# Editing a minibinder against a Pseudoalteromonas helix-turn-helix regulator

The target is a helix-turn-helix transcriptional regulator from Pseudoalteromonas.

Target sequence: MDKLLTADELAIFLRTSRAQIYNTINKGGDGVDIPQSIKLGRRRLWPRCAIDQWVEHKLSEMKDKTPEEVIITAEKTINRI

Starting binder: SNKKKKYSKKEYEEAMKIIAEENIDTLTEVLEGGGIGATKDMVDDLVEEMAPYFSKEQKEILEDFIDDHPEEMVEILRELLAALKAARANQ

Computed backbone of the complex, before any changes:
Amino acid sequence: MDKLLTADELAIFLRTSRAQIYNTINKGGDGVDIPQSIKLGRRRLWPRCAIDQWVEHKLSEMKDKTPEEVIITAEKTINRI
Amino acid sequence: SNKKKKYSKKEYEEAMKIIAEENIDTLTEVLEGGGIGATKDMVDDLVEEMAPYFSKEQKEILEDFIDDHPEEMVEILRELLAALKAARANQ
């Protein structure tokens, strides 16, 4: 892990606000809706590798939905006939 | 044991200015946005960023208050914002 990002730096990367980062954590979205953080004492930080892994996981989720959407469309076509 | 890094007065003042410049806009945004994001995680992060503003004793007292009063986060942020503005004005 070469770099740890602050909430401000993460917000810039995700194109959101620091306030929304903290709100997401409070709602239990840490590691799901934003990359997984670690706590060093009271300070919350994001390792760059966790950010990269989170992005790769989100890309994988999009690919999984694409095949399912194709199947749903085919089923609708059959039902029309 | 060595608990506090020694800084010259000039180095201390420069660090305080940077901390104020990095945080005043964020705190203002949170407080003007009706407190969205005004959570214990934000307060904890900010207190650690502002460590040079506090003696060890003051920091411990503030941390105990934060832990004991989870419903006071907006008011704590207002106090911290005021402290940062005062630090900026003293430069």

All structures and binding outcomes here come from computed models of the complex, and none is measured.

## Trial 1: E48K

Binder E48, in helix 2, rests against target R42 and R43. The model output for E48K is impaired binding, so the starting design remains the running best. The variant cannot be placed reliably on the target, plausibly because lysine brings a positive charge up against those arginines.

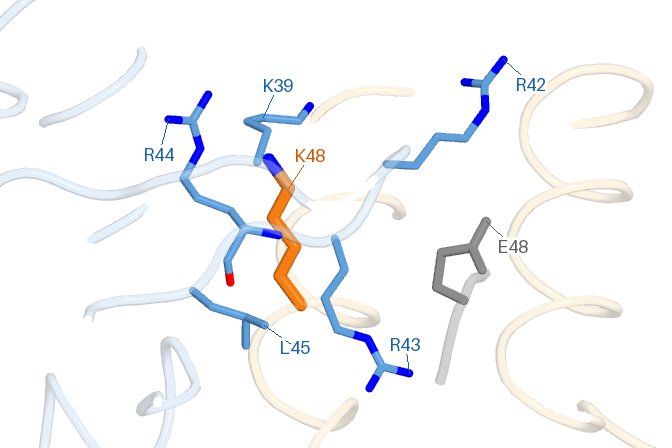
E48K laid onto the earlier pose, with the old side chain gray, the new one orange and target residues, including R42 and R43, blue. Here and below, any dashes link polar atoms that lie close in one sampled model; the description keeps to bonds found in a majority of the models.

## Trial 2: D41L+D67P

Binder D41, in helix 2, touches target Y22 and forms salt bridges with target K39 and R44. Binder D67, in helix 3, pairs with target R42. The D41L+D67P form is predicted to grip the target far more tightly and becomes the running best.

L41 lies against target Y22, I25 and N26, while P67 makes no lasting contact. The pose shifts: binder E29 reaches target S17 and A19, binder A38 meets target N23, and binder N23, I36 and T39 lose their contacts. Leucine probably suits the nonpolar surface of target Y22 and I25, though this trial alone cannot separate the edits.

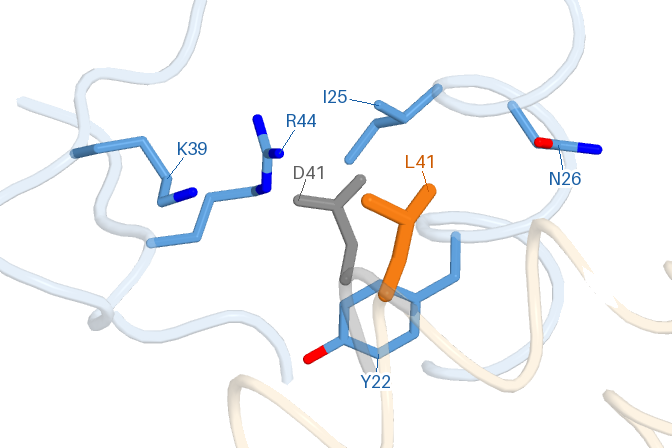
D41L with target Y22, I25, N26, K39 and R44.

## Trial 3: V30M+L41A

Binder V30, in helix 1, touches target A19, and L41 covers target Y22, I25 and N26. With V30M+L41A, the binder ends up binding far worse in the model, and both edits are dropped. No dependable pose emerges. Alanine may leave the leucine's patch uncovered, methionine may crowd target A19, or both.

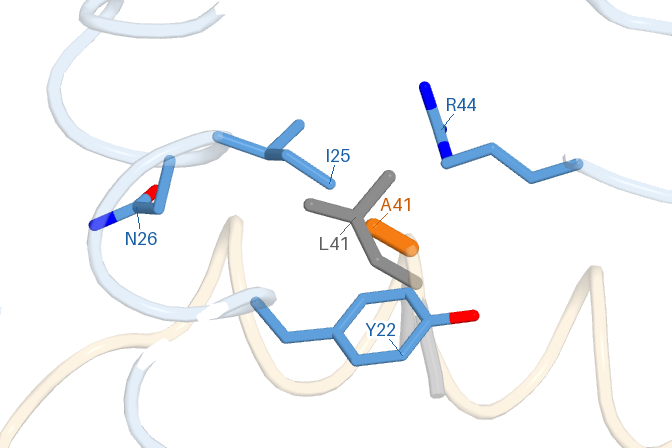
L41A with target Y22, I25, N26 and R44.

## Trial 4: E29L+E49V

Binder E29, in helix 1, hydrogen-bonds to target S17 and touches A19. Binder E49, in helix 2, forms a salt bridge with target R18, touches R43 and sits near the similarly charged D8. The E29L+E49V variant's predicted grip is far looser than before, so it is discarded.

Its placement is uncertain. Losing the hydrogen bond and salt bridge may cost more than any relief of repulsion from target D8, but either edit could be responsible.

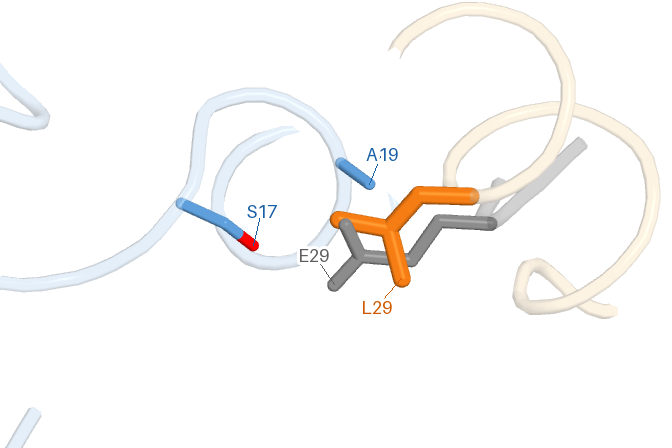
E29L laid onto the earlier pose, beside target S17 and A19.

## Trial 5: G34N

Binder G34, in helix 1, only grazes target N23 and N26. Judged against the running best, the G34N variant's modelled hold is neither firmer nor looser, and glycine stays. N34 touches and hydrogen-bonds to target N23, while binder A38 loses its contact with that residue. The gain and loss may cancel.

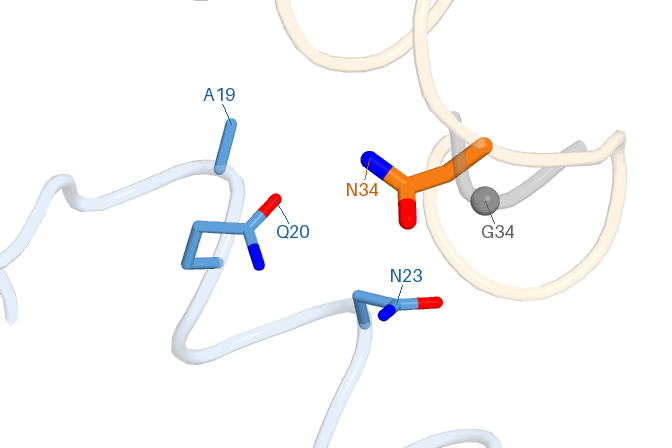
G34N with target A19, Q20 and N23.

## Trial 6: D45N

Binder D45, in helix 2, forms a salt bridge with target R18, touches and hydrogen-bonds to target Y22, and hydrogen-bonds to the backbone of target R44. For predicted binding, D45N is highly detrimental, and it is not kept.

The model finds no convincing pose. Asparagine is about the same size but removes the charge and turns an acceptor into a donor, which suggests that this site needs the carboxylate itself.

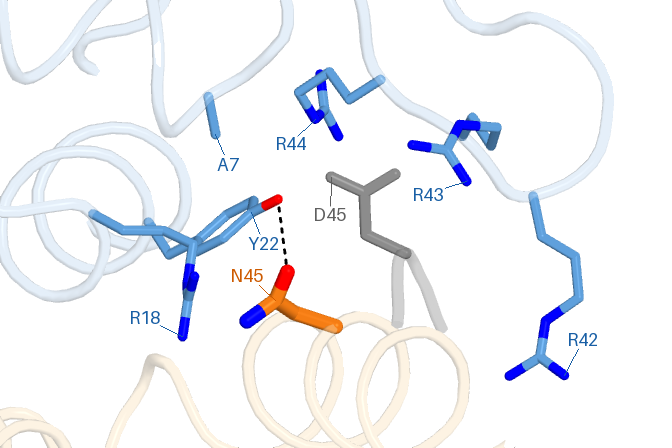
D45N with target R18, Y22 and R44.

## Trial 7: D45S+E48D

Binder D45 links target R18, Y22 and R44, while binder E48 leans on target R42. The model output for D45S+E48D is severely impaired binding, so the running best stands. No trustworthy pose is available. Losing the carboxylate at 45 could be enough, given D45N, and the effect of shortening E48 remains unknown.

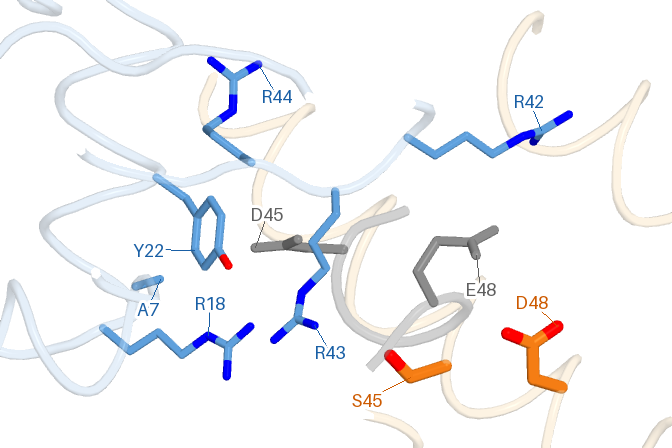
D45S+E48D laid onto the earlier pose, near target R18, Y22, R42 and R44.

## Trial 8: A38N

Binder A38, in helix 2, nestles against target Y22, N23 and N26. The A38N form is expected to grip much less tightly and is set aside. N38 still touches target Y22 and N26 and adds a hydrogen bond to N23, so the contacts do not explain the loss. The space may be too snug for a larger side chain.

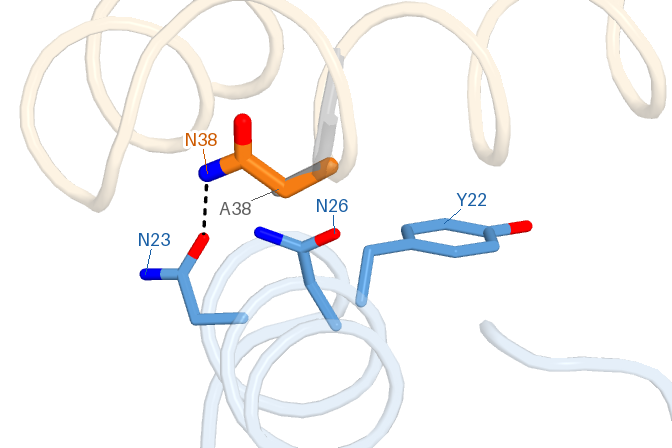
A38N with target Y22, N23 and N26.

## Trial 9: P67D

Binder P67 has no persistent target contact, and P67D restores the starting residue. The binder ends up with better predicted binding, making this the running best, with L41 retained.

D67 regains its salt bridge with target R42. Binder D44 now pairs with target K39 and R42 and lies against the latter, although L41 loses contact with target Y22. Aspartate probably helps by matching the positive patch, and removing proline may also steady helix 3. Only D41L now differs from the start, which credits the gain in trial 2 to the leucine.

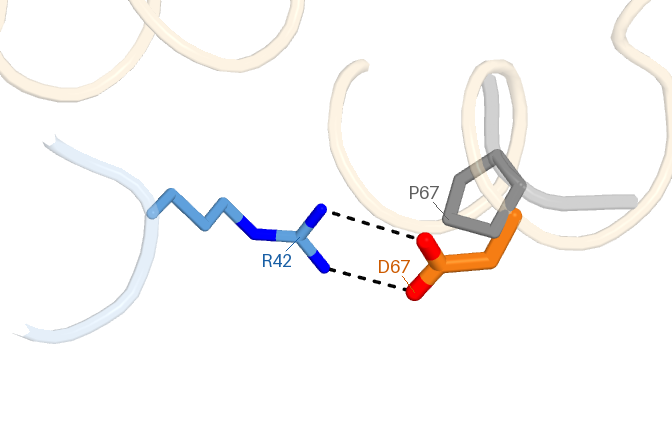
P67D with target R42.

## Trial 10: E29K+E49T

Binder E29 contacts target S17 and A19, and binder E49 pairs with target R18 near D8. The E29K+E49T variant's computed grip is much looser than before, and both glutamates stay. The model cannot settle on a pose. As in trial 4, at least one of these acids seems important, but neither is tested alone.

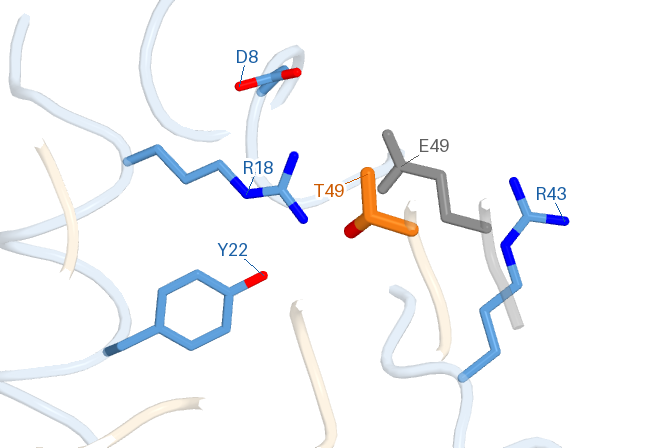
E49T laid onto the earlier pose, near target D8, R18, Y22 and R43.

## Trial 11: Y53K+F54M

Binder Y53, in helix 2, and F54, in the following loop, make no consistent contact with the target. Against the running best, the Y53K+F54M variant's predicted hold is about the same, and it is not adopted. The new residues also stay off the target, which probably explains the tolerance.

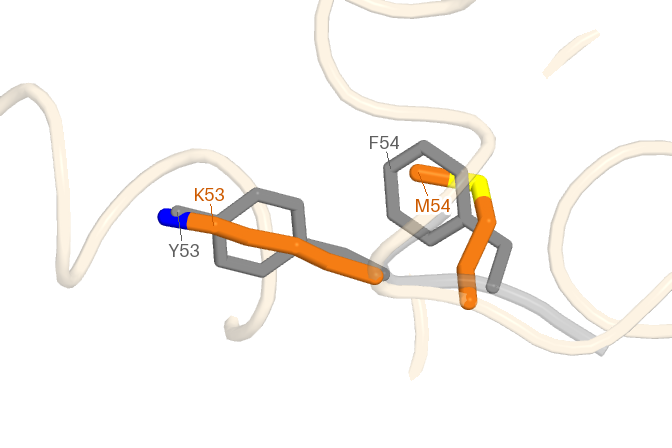
Y53K+F54M, with no target residue close enough to draw.

## Trial 12: T39V+Y53K

Binder T39 and Y53, both in helix 2, lack stable target contacts. For modelled binding, T39V+Y53K is neutral, and neither edit is carried forward. The replacements do not engage the target either. Binder L41 regains contact with target Y22, without evident benefit.

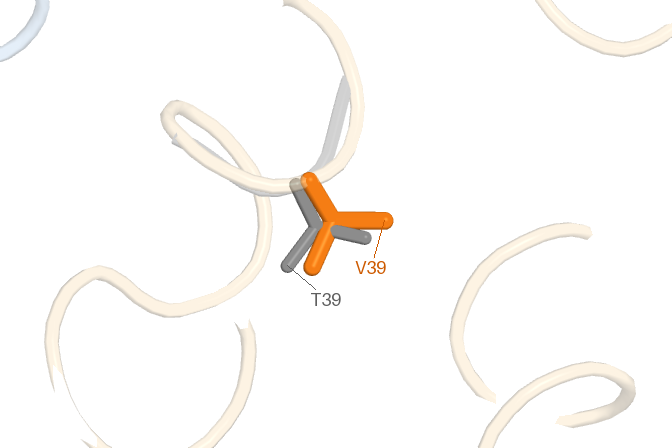
T39V from the paired edit, with no target residue in drawing range.

## Trial 13: T39V

Binder T39, which lost its contact with target N26 in trial 2, now changes alone. The model output for T39V is essentially unaltered binding, so threonine stays. V39 finds no regular partner, suggesting that the hydroxyl here matters little to the interface.

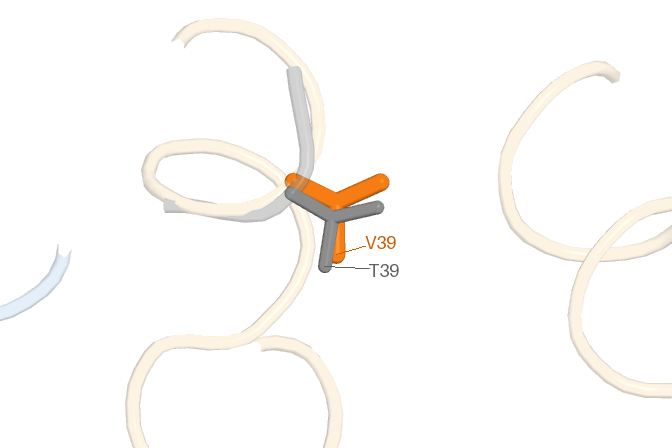
T39V alone, with no target residue near enough to show.

## Trial 14: M42W+D44Q

In helix 2, binder M42 lies against target R18 and Y22, and binder D44 forms salt bridges with target K39 and R42. The M42W+D44Q form is predicted to grip far less tightly and is rejected.

W42 keeps methionine's partners, but Q44 disengages. Binder D45 loses its links to target R18 and the R44 backbone, and binder E63 no longer rests on target R42. New salt bridges, from binder D45 to target R44 and binder E48 to target R42, do not compensate. Tryptophan's bulk, the lost charge or both may disturb this network.

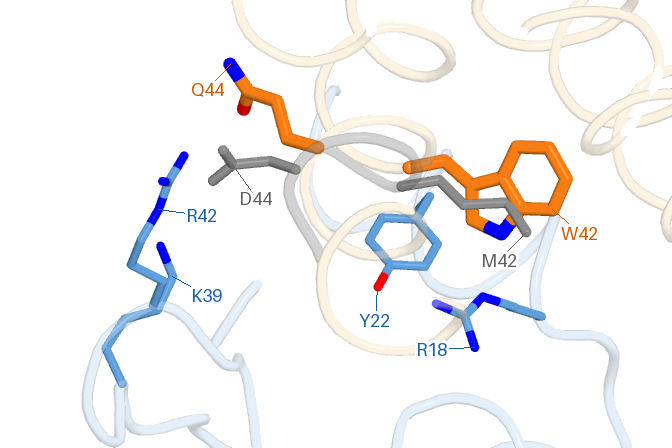
M42W+D44Q with target R18, Y22, K39 and R42.

## Trial 15: A38L

Binder A38 sits against target Y22, N23 and N26. With A38L, the binder ends up binding far worse in the prediction, so alanine stays. L38 touches the same residues, but binder M42 loses contact with target R18. Since polar asparagine and nonpolar leucine both fare badly, size is the likely problem.

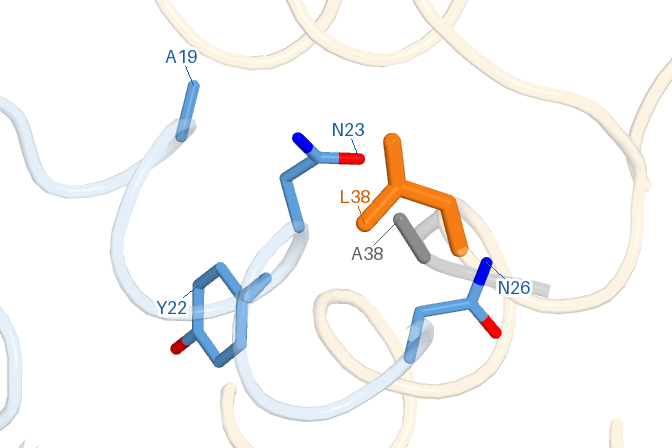
A38L with target A19, Y22, N23 and N26.

## Trial 16: E57K

Binder E57, in helix 3, has no sustained target contact. The E57K variant's predicted grip is no tighter or looser than before, and the edit is left out. K57 also stays clear of the target, so this charge reversal is probably too remote to matter.

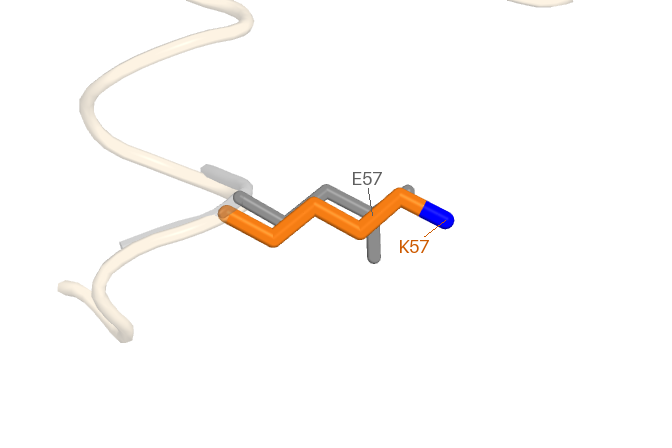
E57K, with no target residue close enough to draw.

## The best design and what this target wants

The best design is the starting binder with D41L alone, and it is predicted to bind far better than the start.

Final binder: SNKKKKYSKKEYEEAMKIIAEENIDTLTEVLEGGGIGATKLMVDDLVEEMAPYFSKEQKEILEDFIDDHPEEMVEILRELLAALKAARANQ

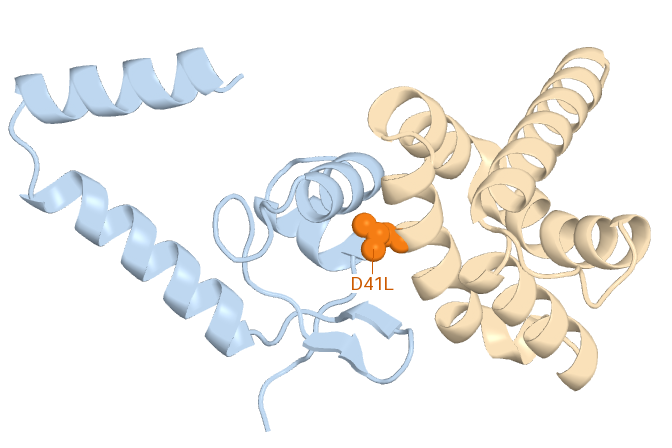
The whole final complex, with the target pale blue, the binder pale orange and the D41L side chain as orange spheres.

The predictions favor close packing around target Y22, N23, I25 and N26. Binder position 41 does better with nonpolar leucine than with aspartate, even though aspartate forms salt bridges there. Position 38 does best with small alanine. Binder M42 covers target R18 and Y22, while binder T26 and V30 rest on target R18 and A19, though none of these is edited alone.

They also favor acids facing the target's positive residues. The clearest case is binder D45, which ties together target R18, Y22 and R44. Binder D44, E48, E63 and D67 gather around target R42, with single edits supporting E48 and D67. Binder E29 and E49, facing target S17 and R18 respectively, are best kept together.

The models argue against enlarging binder position 38, neutralizing 45, or placing lysine at 48 or proline at 67. An added hydrogen bond at 34 brings no predicted gain, and neither do the edits tried away from the interface at 39, 53, 54 and 57.